A proline lies exposed on a strand of the target, its ring offering a small nonpolar surface with no backbone NH to donate. The target is the gamma-butyrobetaine hydroxylase-like N-terminal domain-containing protein of Pirellula sp. SH-Sr6A, and its partner here is a 65-residue minibinder. All structures are modeled, and every effect on binding is a prediction drawn from them, not a measurement.

Target sequence: MMHRPKSLKLSPRRSLEIEWDDGAVLDYPFRHLRDACPCATCKEKKRASDGKPANPLAILAPSETVPLSVAEVRPVGNYAYNIGFSDGHSSGLFTIEYLRQIGKPMPPP

Starting binder sequence: NNFDDIEAELDEDGRVIVHIKSPRYKIISVTRYDLDDYVNVYVYVYDIEDGELELYIFLLDKPRQ

Computed backbone of the complex, before any changes:
Amino acid sequence: MMHRPKSLKLSPRRSLEIEWDDGAVLDYPFRHLRDACPCATCKEKKRASDGKPANPLAILAPSETVPLSVAEVRPVGNYAYNIGFSDGHSSGLFTIEYLRQIGKPMPPP
Amino acid sequence: NNFDDIEAELDEDGRVIVHIKSPRYKIISVTRYDLDDYVNVYVYVYDIEDGELELYIFLLDKPRQ
């Protein structure tokens, strides 16, 4: 049986939290969401082995100098949220089903 | 938990009502996005105790005709 969110909370420096219609409250730290991004590009990067090693002459991308956060959460139909990140990545379509799957228990108070 | 202190609902006319149940939070803005079967209500609040802006999104069912 698929659960549906009742509400979402975006804490600006920490995580997304979702209260679900069955009473569960799940936690989504921003790094976890970014690492779990389901888009084809992110899946391909994970299947590829090690990414490119740091080149000492490389210029850091602007997004690498800013702490990771969620910049946008946009509803897509009745089935997903598009989540945009502060590193410029916004192609992640997180279905409601997937969000339920990857949620973590809330940390203790 | 934090979700109990801020609530949203649709009234009989389909208008959004936001309830702040704690003096900890001050409403900064409320934005509404209508979808086919749902309304997403974005409530930005200032959390006086933490000194920061927080976003709550509520999913409210629409009656269908």

That proline is the target's Pro75, and the binder initially meets it with Leu35, Asn40 and Tyr42. Alongside, the binder's fifth strand pairs with a target strand, with Leu55, Ile57 and Leu59 forming backbone hydrogen bonds to target Leu10, Leu8 and Lys6, respectively. Each trial changes the binder and is compared with the incumbent, the best design up to that point.

The first trial combines Asn40→Tyr with Leu59→Pro, and the design is predicted to bind more tightly. Asn40 packs against target Pro75 and hydrogen-bonds to target Tyr81. The tyrosine rests on both rings and reaches the backbone of target Gly77 with a hydrogen bond. Pro59, lacking an amide hydrogen, keeps a contact with target Lys6 but gives up leucine's backbone bond there and its packing on target Pro5. Broader ring packing plausibly explains the gain, although the two effects cannot be separated. Both changes enter the incumbent.

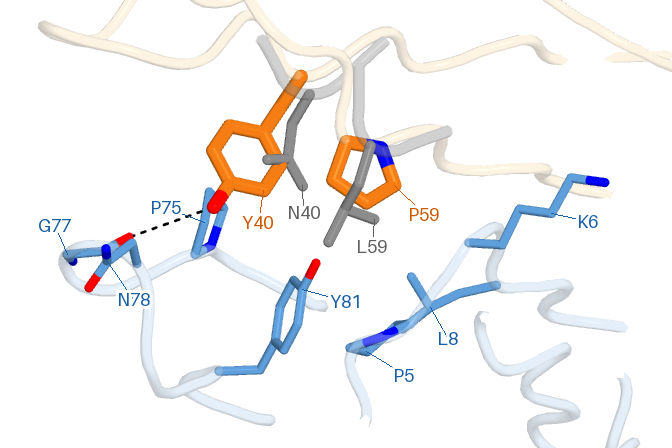
Asn40→Tyr and Leu59→Pro near target Lys6, Pro75, Gly77 and Tyr81, with old side chains in gray, new ones in orange and target residues in blue. In every panel, a dashed line is a polar contact in that particular model; a bond that most other predictions lack is treated as absent in the text.

With Asp50→Tyr, predicted affinity rises. The aspartate, in a binder loop, only grazes target Arg13 and Arg14, whereas the tyrosine packs on target Pro12. Binder Glu54 also settles against that proline, and binder Tyr56 gains a hydrogen bond to target Lys9. Aromatic faces suit proline rings, and this pairing seems to outweigh the loss of a salt bridge between binder Glu52 and target Arg13. Tyr50 is carried forward.

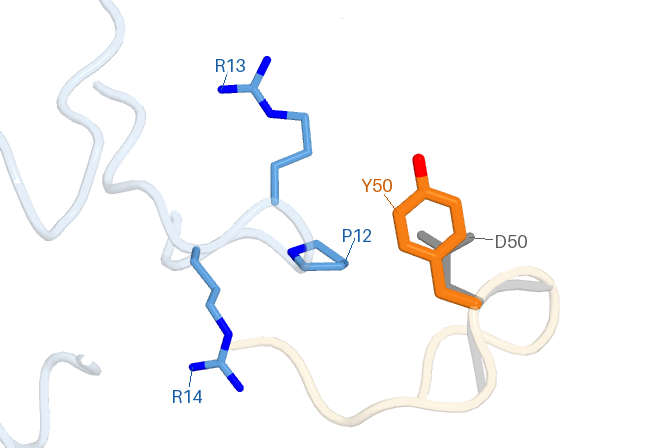
Asp50→Tyr beside target Pro12, Arg13 and Arg14.

Phe58→Lys leaves predicted affinity about level. Like phenylalanine, the lysine packs on target Ser7, and it adds a hydrogen bond to that residue. Elsewhere binder Tyr40 gains a hydrogen bond to target Tyr81, but binder Tyr50 and Glu54 slip off target Pro12 and the bond from binder Tyr56 to target Lys9 disappears. Gains and losses may cancel, and the incumbent keeps Phe58.

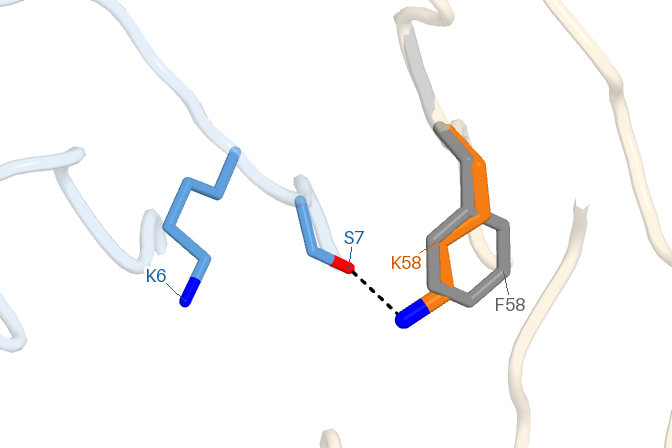
Phe58→Lys with target Lys6 and Ser7.

The Tyr56→Trp design is predicted to bind more tightly. Tyrosine both packs on target Lys9 and hydrogen-bonds to it. Tryptophan only packs, while binder Asn2 takes up a hydrogen bond to the lysine. A lysine has a long hydrocarbon stem beneath its charge, and the broader indole probably covers that stem better while leaving the tip to another partner. Trp56 joins the incumbent.

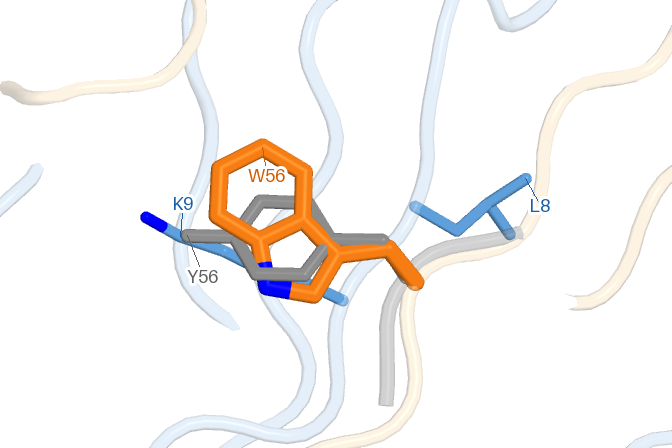
Tyr56→Trp next to target Leu8 and Lys9.

Predicted affinity falls with Phe58→His. The histidine hydrogen-bonds to target Ser7 but does not pack on it as phenylalanine does. Since lysine, which does both, holds level, the missing packing is a likelier cause than polarity itself. The change is dropped.

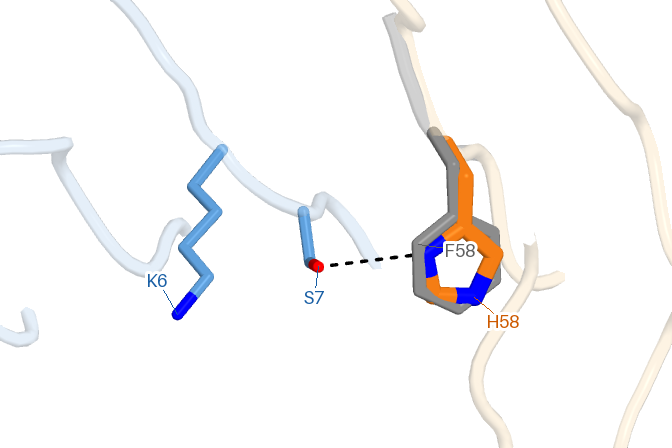
Phe58→His with target Lys6 and Ser7.

Glu12→Lys makes no appreciable difference to predicted binding. Neither side chain in this binder loop has a steady contact with the target, so the reversed charge has no evident partner to attract or repel. The incumbent stands.

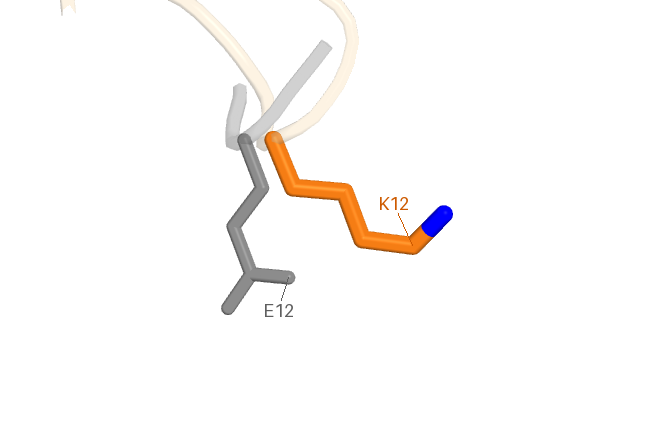
Glu12→Lys, with no target residue near enough to be drawn.

After Phe58→Trp, the binder is predicted to bind more weakly. The indole still packs on target Ser7, but neighboring binder Pro59 loses its contact with target Leu8. The extra bulk may disturb the end of the paired strand, so packing on the serine is apparently not sufficient. Phe58 stays.

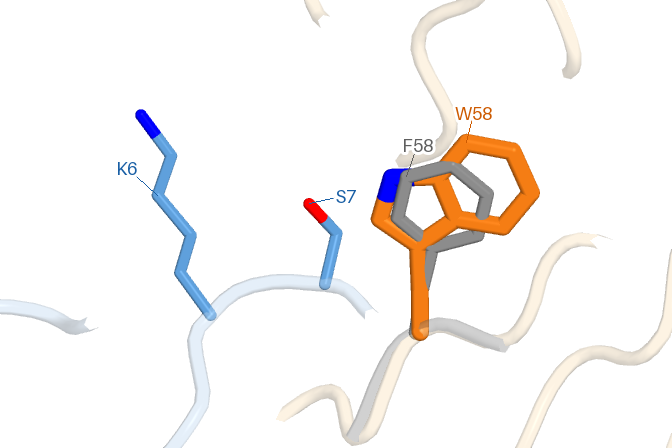
Phe58→Trp with target Lys6 and Ser7.

Pairing Glu12→Lys with Val41→Ala gives essentially the incumbent's predicted affinity. Neither position touches the target steadily, before or after. Binder Leu35 picks up a contact with target Val76, to no visible benefit, and neither change is retained.

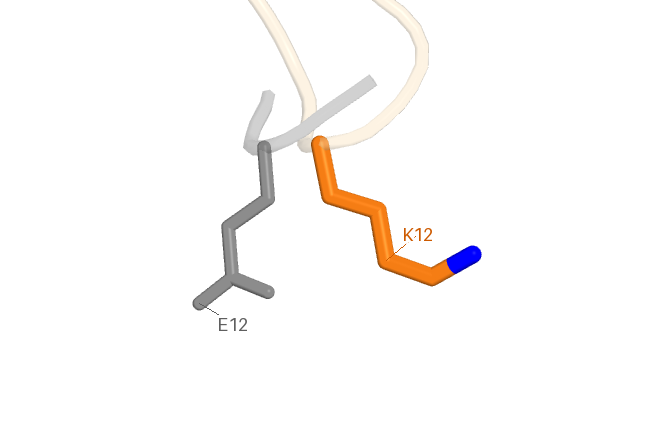
The Glu12→Lys change of this pair, with no target residue close enough to show.

A trial of Leu35→Val with Asp36→Gly leaves predicted affinity nearly unchanged. The shorter valine lies against target Gly77 instead of target Pro75, and position 36 has no lasting contact in either form. Leucine's hold on the proline thus appears replaceable, at least in this combination. The incumbent remains as it is.

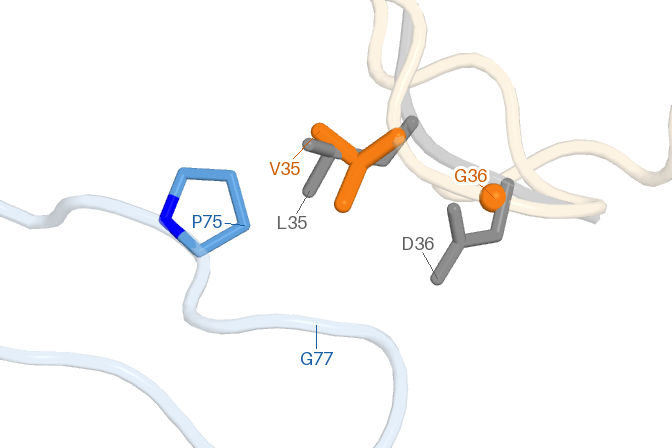
Leu35→Val and Asp36→Gly near target Pro75 and Gly77.

Tyr40→Lys makes predicted affinity fall sharply. The lysine packs on target Pro75 and Tyr81, as the tyrosine does, and even forms a hydrogen bond to the backbone of target Gly77 that the incumbent by now lacks. Binder Leu35 loses Pro75, but the contacts alone hardly explain so large a drop. A flexible, charged chain is presumably a poor substitute for a flat ring against these two cyclic side chains. Tyr40 is kept.

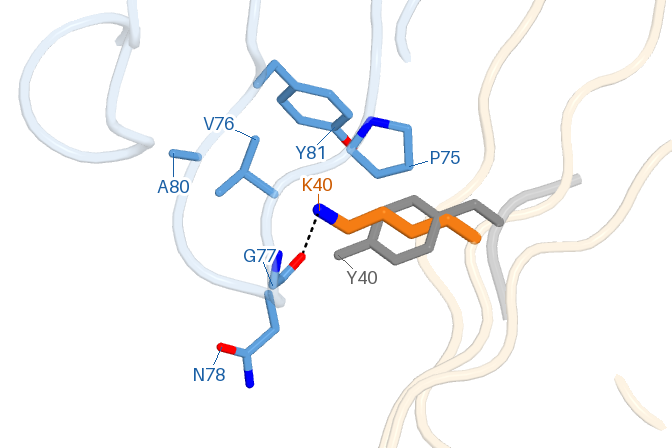
Tyr40→Lys among target Pro75, Gly77, Asn78 and Tyr81.

When Leu35→Phe accompanies Ile57→Thr, the design is predicted to bind much more weakly. The phenylalanine merely brushes target Pro75, on which leucine packs. Threonine preserves the backbone bond to target Leu8 but loses isoleucine's side-chain packing on target Leu8 and Val73. Binder Tyr38 also loses its hydrogen bond to target Arg4, and binder Pro59 its contact with Leu8. A smaller, polar residue on a hydrophobic patch is a reasonable suspect, though the blame cannot be divided. Both changes are discarded.

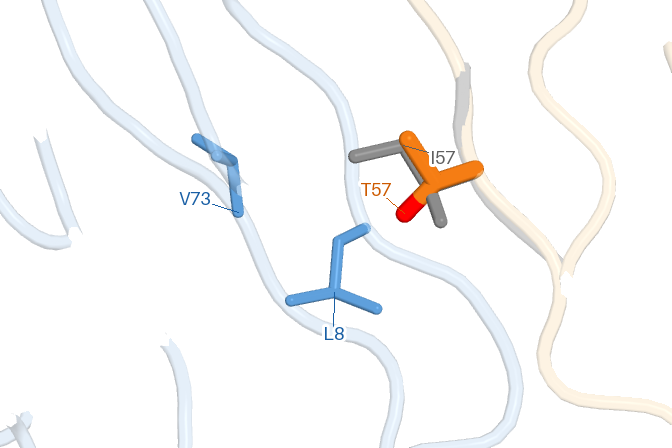
The Ile57→Thr change of this pair, with target Leu8 and Val73.

Ile57→Tyr also brings a steep fall in predicted affinity. The tyrosine retains the backbone bond and the packing on target Leu8 and Val73, and extends to target Leu10. New contacts appear elsewhere too, but binder Tyr42 loses its hydrogen bond to the backbone of Val73, and binder Tyr38 trades its bond to target Arg4 for one to target Gly77. The large ring may push its neighbors out of place, which suggests a site sized for isoleucine. The incumbent keeps Ile57.

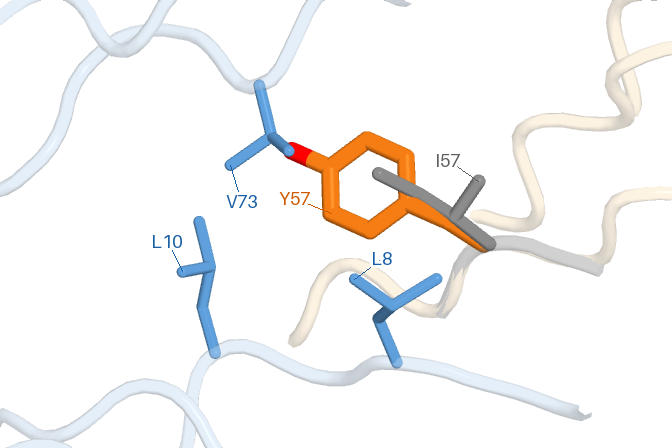
Ile57→Tyr against target Leu8, Leu10 and Val73.

The combination of Ile20→Val and Phe58→His is predicted to bind more weakly. Position 20 has no steady target contact either way, and His58 again exchanges packing on target Ser7 for a hydrogen bond. Binder Phe3 gains a contact with target Leu8, yet the outcome resembles that of the histidine alone. Neither change is adopted.

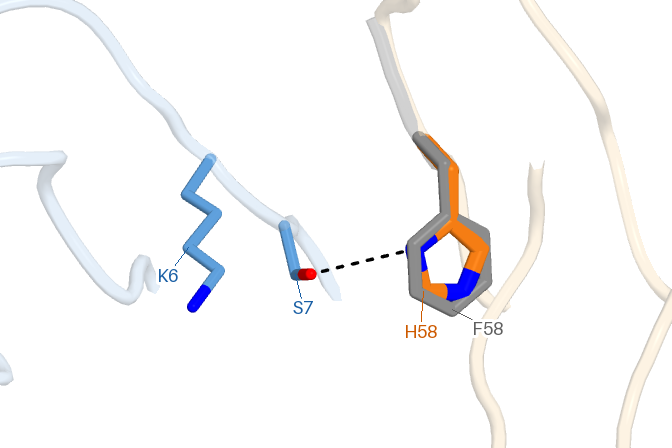
The Phe58→His change of this pair, with target Lys6 and Ser7.

With Glu7→Pro and Phe58→His together, predicted affinity holds roughly steady. His58 makes the same exchange at target Ser7, and binder position 7, in the first strand, stays clear of the target. At the binder's N-terminus, Asn1 now packs on target Val25 and Phe3 on target Leu8. The proline may offset the histidine's cost by repositioning this segment, but it is not tested alone. The incumbent is unaltered.

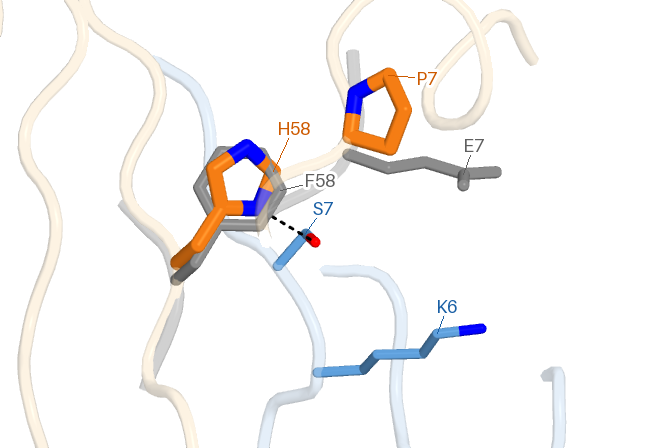
Glu7→Pro and Phe58→His, shown with target Lys6 and Ser7.

Tyr42→Thr lowers predicted affinity. The tyrosine does two jobs, packing on target Pro75 and hydrogen-bonding to the backbone of target Val73. Threonine does neither, probably because its hydroxyl sits too close to its own backbone to reach across. Binder Leu35 also comes away from Pro75, and the change is set aside.

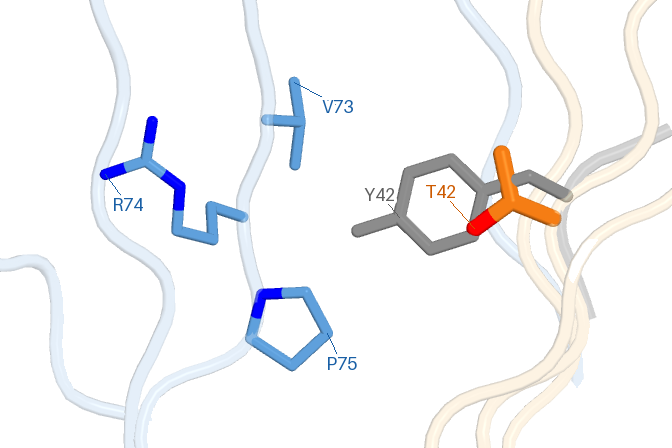
Tyr42→Thr opposite target Val73, Arg74 and Pro75.

A design carrying Asn2→Gln and Glu54→Gln is predicted to bind more weakly. Gln2 preserves the hydrogen bond to target Lys9. Gln54, however, only skims the target from Lys9 to Pro12, whereas glutamate packs on Pro12, and binder Tyr50 loses that proline as well. Looser packing there, or less negative charge near a basic stretch of the target, could be responsible, though neither change is isolated. Asn2 and Glu54 remain.

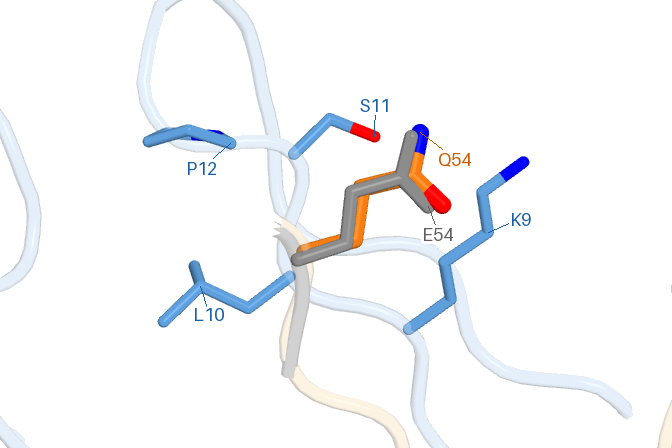
The Glu54→Gln change of this pair, along target Lys9, Leu10, Ser11 and Pro12.

For Tyr38→Gln, predicted binding is much the same. Tyrosine hydrogen-bonds to target Arg4 and packs on both Arg4 and target Asn78, while glutamine makes no steady contact. These interactions with target loops seem to contribute little on balance, perhaps because water serves such polar groups equally well. The incumbent retains Tyr38.

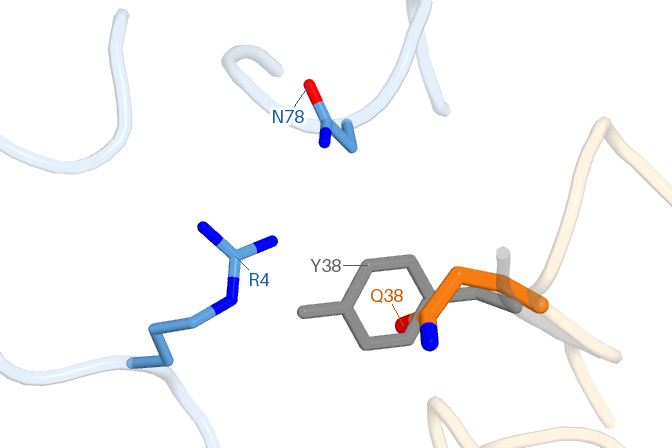
Tyr38→Gln near target Arg4 and Asn78.

Predicted affinity falls with Tyr42→Val. Like threonine, valine forfeits both the packing on target Pro75 and the bond to the backbone of target Val73. Binder Tyr38 shifts its hydrogen bond from target Arg4 to target Gly77, and binder Asn1 meets target Val25, without making up the loss. A polar and a nonpolar short side chain fare alike, which points to reach as the missing property. Tyr42 stays.

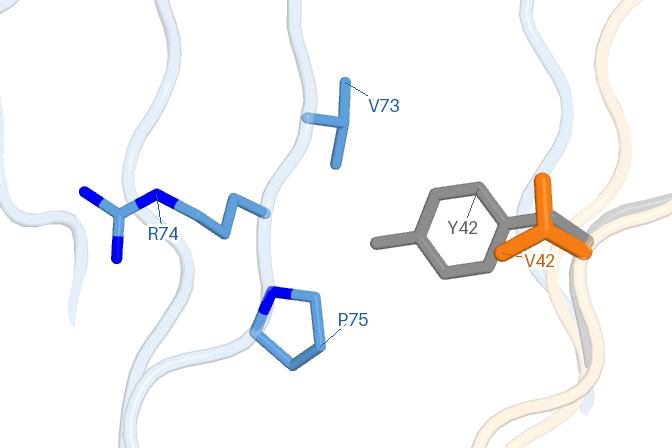
Tyr42→Val opposite target Val73, Arg74 and Pro75.

The best design overall is the one established in the fourth trial, carrying Asn40→Tyr, Asp50→Tyr, Tyr56→Trp and Leu59→Pro. It is predicted to bind far more tightly than the starting design, and its interface is modeled with confidence.

Final binder sequence: NNFDDIEAELDEDGRVIVHIKSPRYKIISVTRYDLDDYVYVYVYVYDIEYGELELWIFPLDKPRQ

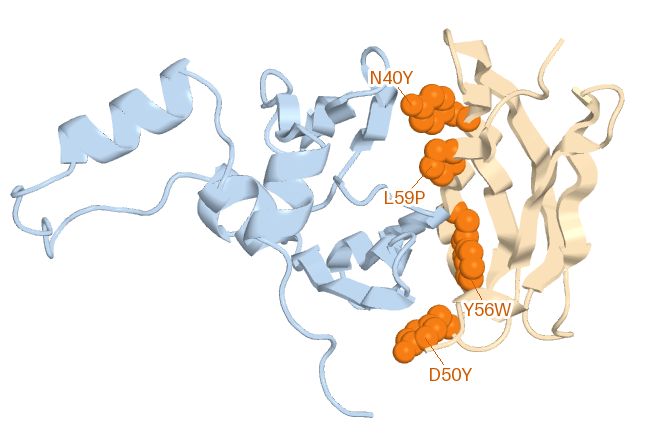
The whole final complex, with the target in pale blue, the binder in pale orange and the side chains that differ from the start as orange spheres.

For this target, the predictions favor a paired strand flanked by aromatic rings. Binder Leu55 and Ile57 supply backbone bonds to target Leu10 and Leu8, and position 57 does best with a medium-sized hydrophobic side chain against target Leu8 and Val73. Around target Pro75, the models prefer tyrosine at binder position 40, where it also covers target Tyr81, and at 42, where it reaches the backbone of Val73. They also favor tyrosine at 50 against target Pro12, supported by Glu54, and tryptophan at 56 along target Lys9. Position 58 suits a side chain that packs on target Ser7 without excess bulk, either phenylalanine or, in the one background tested, lysine. Proline is accommodated at 59, while positions 12 and 38 tolerate the substitutions tried.

The predictions argue most strongly against lysine at binder position 40, tyrosine at 57, and threonine at 57 combined with phenylalanine at 35. They also disfavor short side chains at 42, tryptophan or an uncompensated histidine at 58, and glutamine at 2 and 54 together. In these models, an added hydrogen bond is seldom worth the loss of a well-fitted nonpolar surface.